Fitting a two-helix minibinder to a MEKHLA domain

The surface this binder covers is formed mainly by a helix near the target's N-terminus, the loop that follows it and the start of the next helix. Exposed hydrophobic side chains lie among charged ones here, so a partner has to match both. The target is a bacterial MEKHLA domain-containing protein, and the binder has 63 residues.

Target sequence: MRSIEETRILLDLIDLSFLRRTGVALPVPPGVPDRYDWLHREAPYSLLSHDTAADPVFTYVNEMALHSFGYGYSEMLSLPSRLSAGPADQAERNRLLAQVRQNGIAFNYEGLRRTKNGNTFQIYDGIIWVVEDQERKVIGQAALFWPTDALRPDWWNIPGPK

Starting binder: MTLAEKEEEFFEQKWEIDERILKRYEEGEDDDEEQLKKDIASLKSIDRRMAEAREKYEREKAQ

A model of the two together, with the target as the first chain:
């Protein structure tokens, strides 16, 4: 996969793409001086992306995602994203696809996902958005999601569509 | 100027630095470690200023 330099740049594009669709950069606590390090190492939400191939492969994963899915870093970056999917609800899938196609972002991405060992876990309050490069060319799709339904920190303040 | 517009300006500044870092990496400039350290410090400085702008915006909105 990618060098540290390539990974930092991809994360900046993921963050910018989120900003462009929601009006705010990815939420972090007040006073974080290095967004890259916090998003990668400290974020309590999973953050990940995959490419635009016909069978997409993960291109970025943060440490929360690694812990949740049970893969090692290099291992997950060679993994087709379909292998992490849980049982599909076709109506929910169709809703998410329609929202992403129409708006470049979908909210309420939730359900079961599958770990390396074949176990499942629930994701909460997930968001999917299109990742673009600086020239606005689509280069992938990102997602974030929480591992529990606990109350969110005060700094978690995303304008939501209703 | 909205917060989103201010934050996007910070991302534009980061992109200039990100692009230079990637270009040096792709060209194999192994002995440029000091310049990489300076570029990383600049990225961190931009992130700090983004956080300060966000905090100022939130204070003013709450008043």
């Amino acid at each position: 996969m990618r060098s540290i330099e390539e990974t930092r740049i991809l994360l900046d594009l993921i963050d910018l793409s989120f900003l462009r669709r929601t009006g705010v950069a990815l939420p972090v606590p007040p006073g974080v001086p290095d967004r890259y390090d916090w998003l990668h190492r400290e974020a309590p939400y999973s953050l990940l992306s995959h490419d635009t191939a016909a069978d997409p492969v993960f291109t970025y994963v943060n440490e929360m995602a690694l812990h949740s899915f049970g893969y090692g870093y290099s291992e997950m970056l060679s993994l087709p994203s379909r292998l992490s999917a849980g049982p599909a609800d076709q109506a929910e899938r169709n809703r998410l696809l329609a929202q992403v196609r129409q708006n470049g972002i979908a909210f309420n991405y939730e359900g079961l996902r599958r770990t390396k060992n074949g176990n499942t876990f629930q994701i909460y309050d997930g968001i999917i958005w299109v990742v673009e490069d600086q020239e606005r060319k689509v280069i992938g799709q990102a997602a974030l999601f929480w591992p529990t339904d606990a109350l969110r920190p005060d700094w978690w303040n995303i304008p939501g569509p209703k | 100027m909205t917060l989103a517009e201010k934050e996007e300006e910070f991302f534009e500044q980061k992109w200039e630095i990100d692009e230079r870092i990637l270009k040096r990496y792709e060209e194999g400039e192994d002995d440029d470690e000091e310049q990489l350290k300076k570029d990383i410090a600049s990225l961190k400085s931009i992130d700090r200023r983004m956080a300060e702008a966000r905090e100022k915006y939130e204070r003013e909105k709450a008043q």

All structures and outcomes here are computed predictions of the binding interface, not measurements. Each step mutates the template, meaning the best binder so far, and is judged against it. Mutations always refer to the binder.

Step 1. D18F/D47I replaces two aspartates. Binder D18 rests on target I9 near the like charge of D12, while binder D47 lies against target R35, hydrogen-bonding to its backbone close to D34. The modelled interface deteriorates sharply, and the variant has no reliable placement. Removing charge repulsion sounds attractive, but isoleucine cannot hydrogen-bond through its side chain, which may be part of the cost.

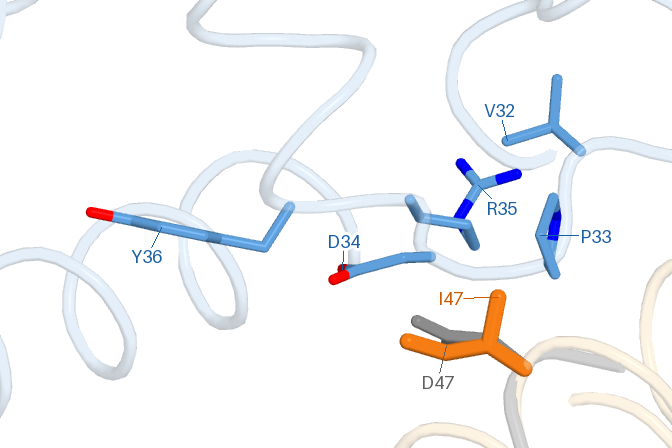
D47I overlaid on the template's pose near target D34 and R35, with the old side chain gray, the new one orange and target residues blue. Only one of the repeated predictions is pictured each time, with dashes for its possible hydrogen bonds; the description keeps to bonds found in a majority of the models.

Step 2. In E7R/W15F, the outgoing glutamate touches target L19 and hydrogen-bonds to the backbone of A25, and the tryptophan covers target I9, L13 and Q134. The pair comes out far behind in the prediction, with its position uncertain. A charge reversal and a smaller ring could each disturb the fit.

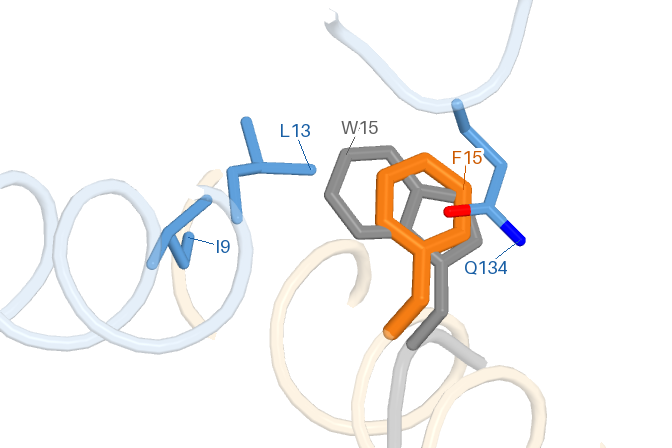
W15F overlaid on the template's pose, with target I9, L13 and Q134.

Step 3. Next is E8N/Y25H. Binder E8 forms salt bridges with target R20 and R136, and binder Y25 leans on target S3. The change is computed to be highly unfavorable, and no dependable pose emerges. Asparagine is shorter than glutamate and uncharged, so losing the arginine pairings is a plausible contributor.

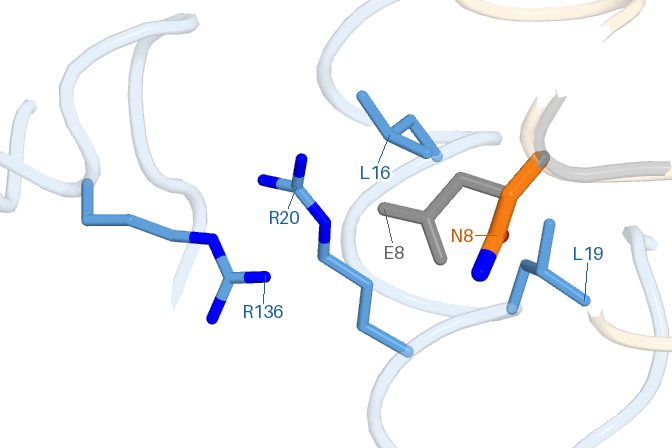
E8N overlaid on the template's pose, with target L16, L19, R20 and R136.

Step 4. A4V/D47Y enlarges the alanine against target G23 and the aspartate bonded to the target's R35 backbone. This variant falls far behind in the prediction and cannot be placed with confidence. Both original residues sit close to target main chain, where extra bulk may be hard to accommodate.

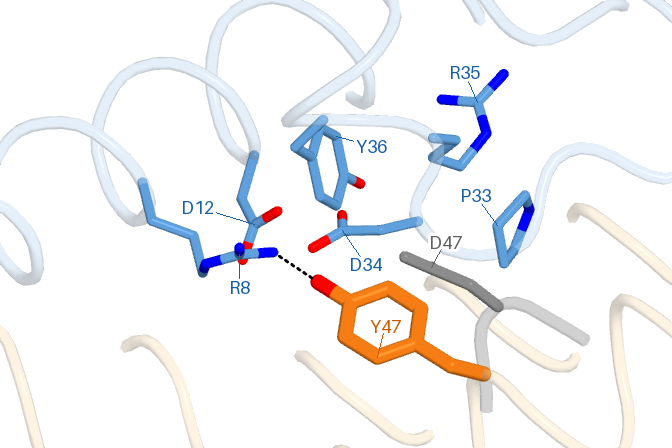
D47Y with target R8, D12, D34, R35 and Y36.

Step 5. E12Q/K14R makes two conservative substitutions. Binder E12 only grazes target Q134, whereas binder K14 forms a salt bridge with target D12 near the positive R35. The modelled interface deteriorates badly, leaving the binding mode unresolved. Arginine keeps the lysine's charge, and the contacts offer no clear explanation for so large a loss.

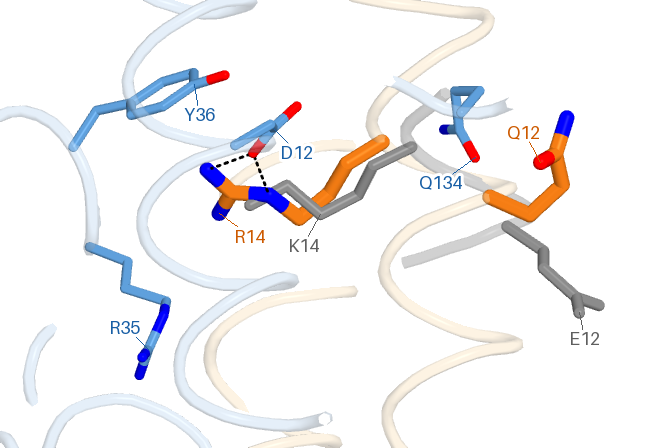
K14R and E12Q with target D12, R35, Y36 and Q134.

Step 6. A4I/D47T puts beta-branched residues in place of the alanine on target G23 and the aspartate on target R35. The result is computed to be strongly unfavorable, again without a trustworthy pose. Branching next to the backbone suits helices less well than alanine does, and threonine may not reproduce the aspartate's hydrogen bond.

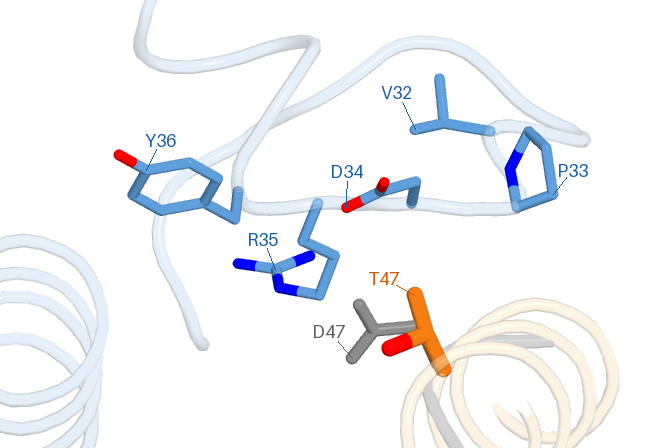
D47T overlaid on the template's pose, with target P33, D34, R35 and Y36.

Step 7. With F11Q/D18M, the binder exchanges the phenylalanine spanning target D15, L16, L19 and A25, along with the aspartate beside target I9 and D12. It comes out behind in the prediction, and its placement is doubtful. Glutamine is probably a poor cover for the leucines, which could mask any benefit of neutralizing position 18.

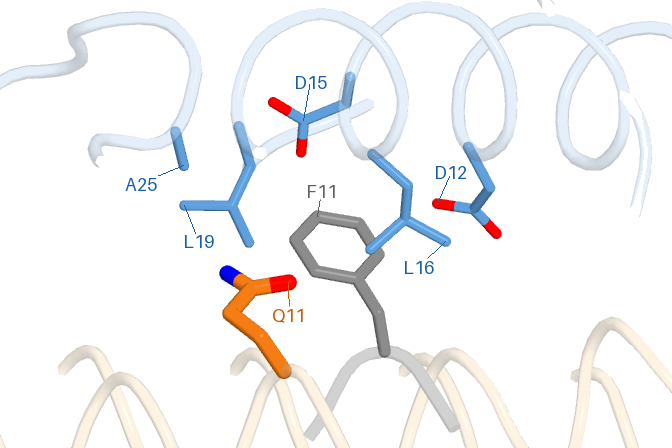
F11Q with target D12, D15, L16, L19 and A25.

Step 8. D18Y/Y25E changes the aspartate facing target I9 and D12 and the tyrosine resting on target S3. The modelled interface improves, and this becomes the template. Binder Y18 lies against I9 and D12 and hydrogen-bonds to D12, so a repulsive neighbor has become a partner. Binder E25 hydrogen-bonds to target S3 but approaches the like charges of E5 and E6. Elsewhere, binder A4 leaves target G23 and binder E7 loses its backbone bond. The tyrosine looks the likelier source of the gain, though it is not tested alone.

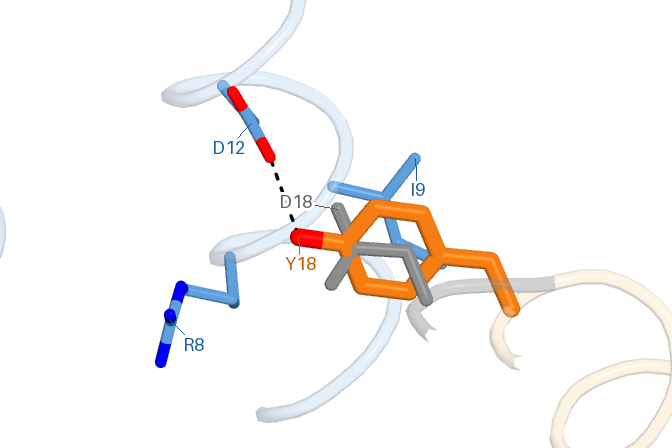
D18Y with target R8, I9 and D12.

Step 9. W15Y/I40L alters a tryptophan that now touches target Q134 and an isoleucine with no consistent target contact. The variant comes out a long way behind in the prediction. Binder Y15 still meets Q134 and L40 stays out of contact, but binder Y18 loses its packing against target D12 and binder E25 its bond to target S3. The cost may lie in these small changes farther along the helix.

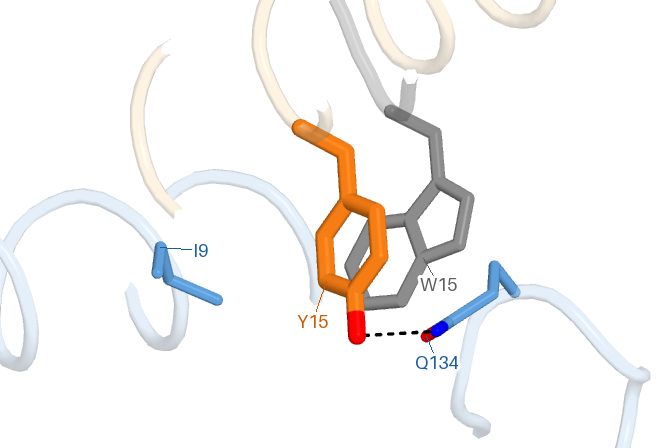
W15Y with target I9 and Q134.

Step 10. F11M/Y18K replaces two rings: the phenylalanine on target D12, L13 and L16, and the tyrosine that touches target I9 and bonds to D12. This is computed to be very unfavorable, and the prediction settles on no firm arrangement. Lysine could in principle pair with D12, but two flexible chains probably fit less snugly than the flat rings did.

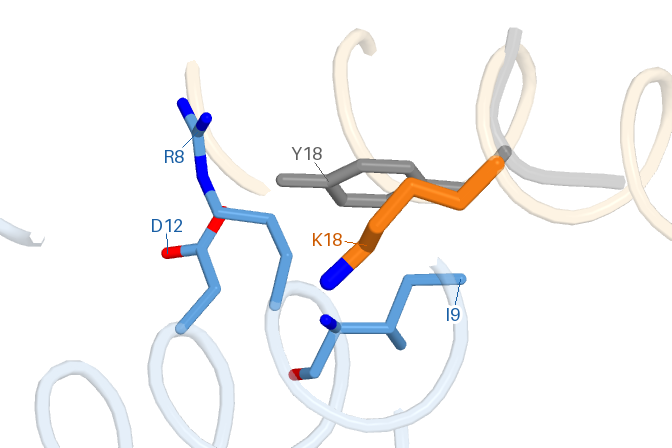
Y18K overlaid on the template's pose, with target R8, I9 and D12.

Step 11. R54F/E58L turns to the end of the binder's second helix, where R54 presses against the similarly charged target R35 and E58 has no lasting contact. The pair comes out ahead in the prediction and is carried forward. The pose shifts, with binder F54 on target P27 and binder L58 on target W155 and N157. Binder A4 and E7 recover their earlier contacts, while E25 loses its bond to target S3. Relieving repulsion and covering additional hydrophobic surface probably both help.

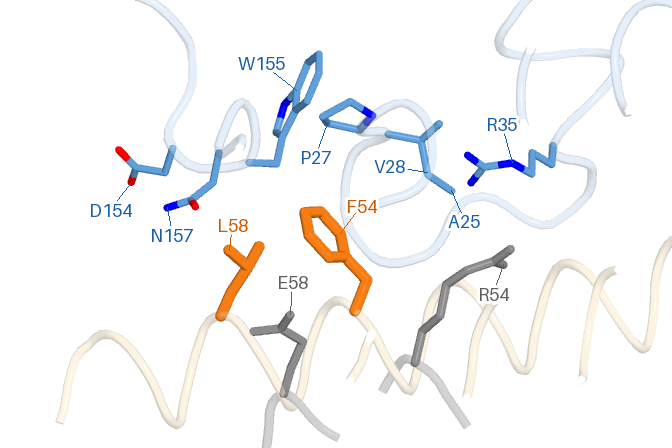
R54F and E58L with target P27, V28, R35, W155 and N157.

Step 12. W15Y/F54W shrinks the binder's ring on target I9 and Q134 and enlarges its ring on target P27. The modelled interface deteriorates greatly, with no credible pose to inspect. W15Y also featured in the loss at step 9, which casts suspicion on it, but either mutation could be responsible here.

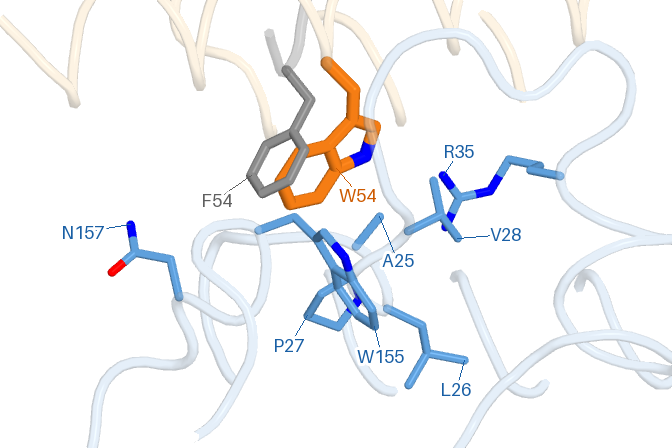
F54W with target A25, P27, V28, R35 and W155.

Step 13. In K44P/Y57W, the old lysine forms a salt bridge with target D34, and the old tyrosine just brushes target N157 and P159. The variant lands far behind in the prediction and lacks a well-defined position. Proline removes the charge and cannot donate the backbone hydrogen bond that a helix needs, making it the more obvious suspect.

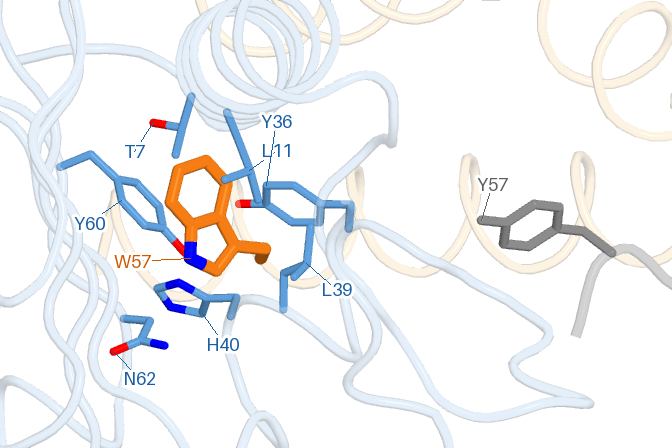
Y57W overlaid on the template's pose, with target T7, L11, Y36, L39 and H40.

Step 14. K44E/R48L changes the same lysine, paired with target D34, together with an arginine lying on target P33. The combination is computed to be heavily unfavorable. Binder E44 still touches D34, now with a like charge, and binder L48 scarcely reaches target V32 and P33. Turning attraction into repulsion while giving up packing would account for the loss.

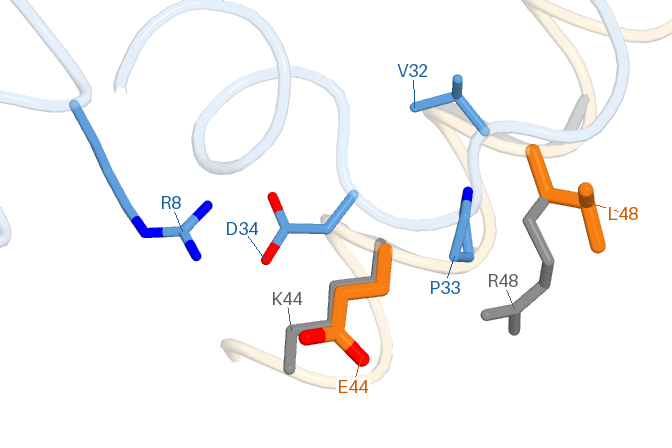
K44E and R48L with target R8, V32, P33 and D34.

Step 15. E19K/F54W reverses the charge of a glutamate with no regular target contact and enlarges the phenylalanine on target P27. The modelled interface improves, and both mutations join the template. Binder W54 spreads over target V24, P27 and V28 and hydrogen-bonds to the V28 backbone, which phenylalanine's ring cannot do. Binder A51 also reaches target G31. K19 stays out of contact, so the tryptophan is the likelier contributor, though a longer-range charge effect is possible. Its success here points further toward W15Y as the trouble in step 12.

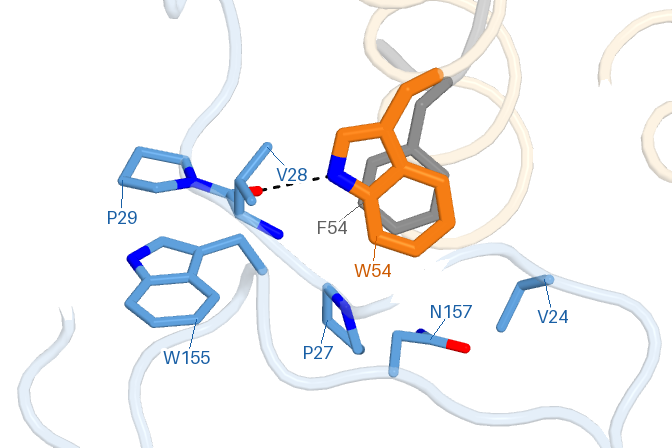
F54W with target V24, P27, V28, P29 and W155.

Step 16. F11Y/W15R modifies the phenylalanine covering target D12, D15, L16, L19 and A25 and replaces the tryptophan on target Q134. This design comes out far behind in the prediction. Binder Y11 hydrogen-bonds to target D15 but leaves A25. Binder R15 touches target L13 and Q134 and forms a salt bridge with D12, while binder K14 loses its own bridge and Y18 its packing there. The arginine seems to compete for an aspartate that was already well served.

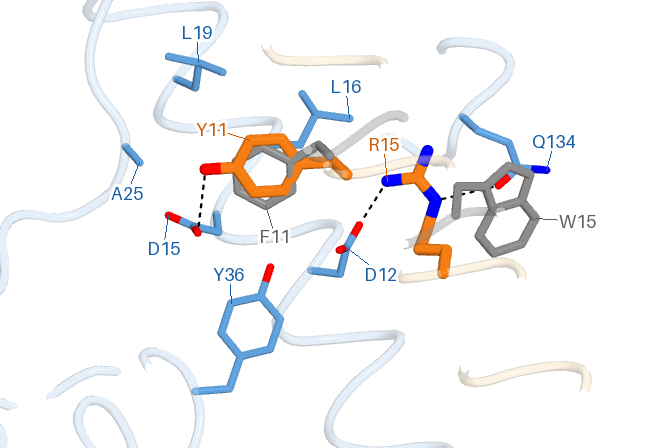
F11Y and W15R with target D12, D15, L16, L19, A25 and Q134.

Step 17. W54R/L58E restores two starting residues, replacing the tryptophan on target V24, P27 and V28 and the leucine now on target P30 and W155. The modelled interface deteriorates steeply. The pose shifts, binder R54 returns to the like charge of target R35, and binder E58 hardly reaches target N157. The contacts of binder A4 with target G23 and binder E7 with the A25 backbone go too. This mirrors step 11 and suggests that the pair helps seat the whole binder.

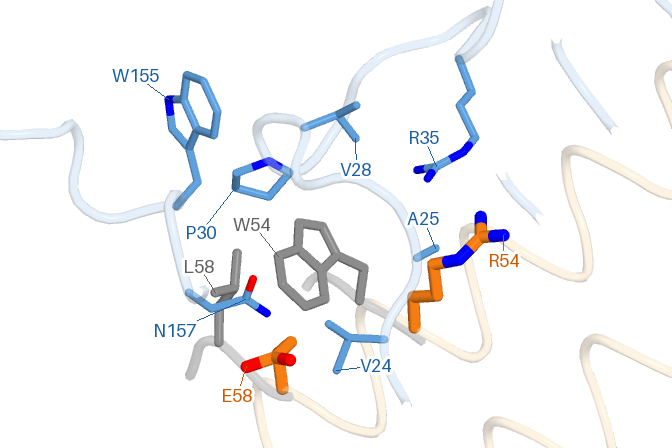
W54R and L58E with target V24, V28, P30, R35 and W155.

Step 18. F11Y/D47N adds a hydroxyl to the ring over target L16, L19 and A25, and neutralizes the aspartate bonded to the target's R35 backbone. The change is computed to be unfavorable by a wide margin. Binder Y11 again bonds to target D15, this time leaving both L19 and A25. Binder N47 bonds to target D34 instead of R35, and the binder loses packing on target E5 and R8. The new hydrogen bonds appear not to repay the contacts they displace.

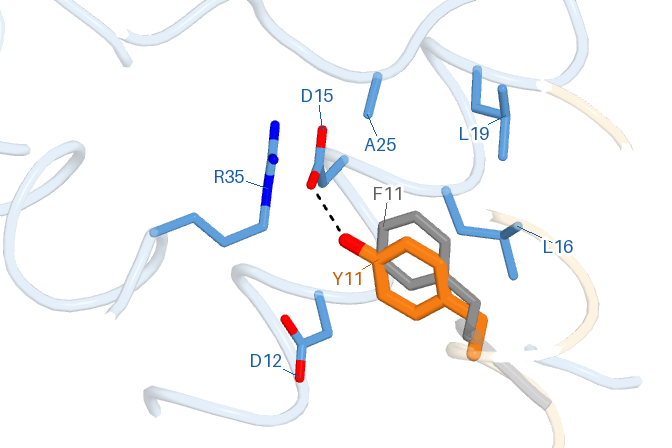
F11Y with target D12, D15, L16, L19 and A25.

Step 19. L36I/I40G reshapes the leucine against target E5 and strips the side chain from the isoleucine against target R8. The variant comes out behind in the prediction. Neither new residue keeps a stable contact, and farther along, binder K44 loses its salt bridge, D47 its backbone bond and A51 its contact with target G31. Glycine may loosen the second helix as well as removing packing.

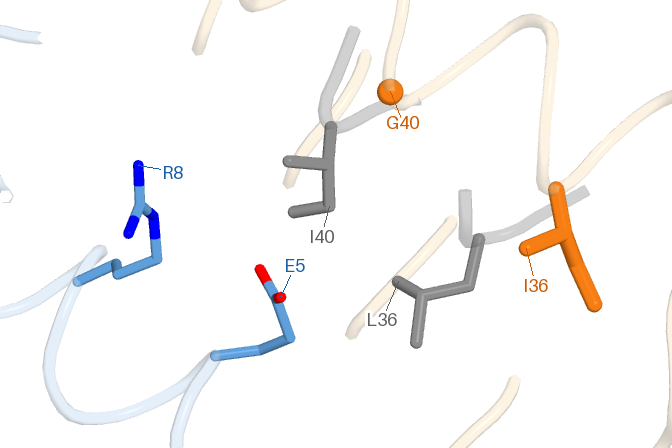
L36I and I40G with target E5 and R8.

The best design overall is the template from step 15, carrying D18Y/E19K/Y25E/R54W/E58L. It comes out far ahead of the starting binder, and its interface is predicted with confidence.

Final binder: MTLAEKEEEFFEQKWEIYKRILKREEEGEDDDEEQLKKDIASLKSIDRRMAEAWEKYLREKAQ

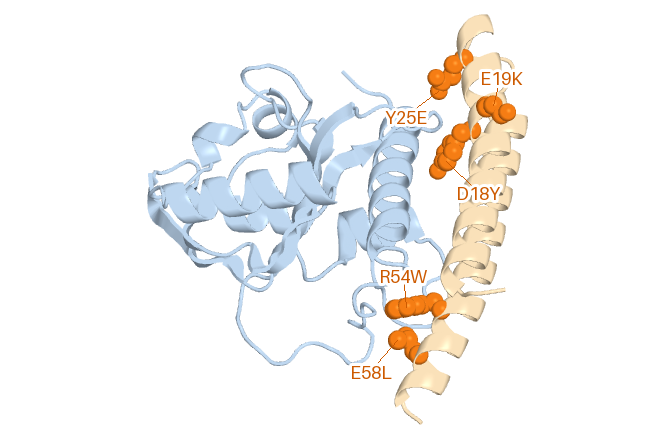
The final complex, with the target pale blue, the binder pale orange and side chains that differ from the start as orange spheres.

What does this target want? Mutations always came in pairs, so preferences at single positions are inferences. On the binder's first helix, the predictions favor phenylalanine at 11 over target L16 and L19, tryptophan at 15 by target Q134, and tyrosine at 18, whose ring covers target I9 while its hydroxyl can bond to D12. Lysine at 14 supplies the charge partner for D12. Near the N-terminus, they favor keeping a small residue at 4 and the glutamates at 7 and 8.

On the second helix, the predictions favor tryptophan at 54 and leucine at 58, covering the target's valine- and proline-rich loop and W155. They also favor lysine at 44 opposite target D34, aspartate at 47 for the R35 backbone despite the nearby negative charge, and the existing aliphatic side chains at 36 and 40.

The predictions argue against an acid at 44, an arginine at 54 beside target R35, and proline or glycine within the second helix. They also discourage trading the rings at 11 and 15 for more polar side chains, even when the trade offers a new hydrogen bond or salt bridge.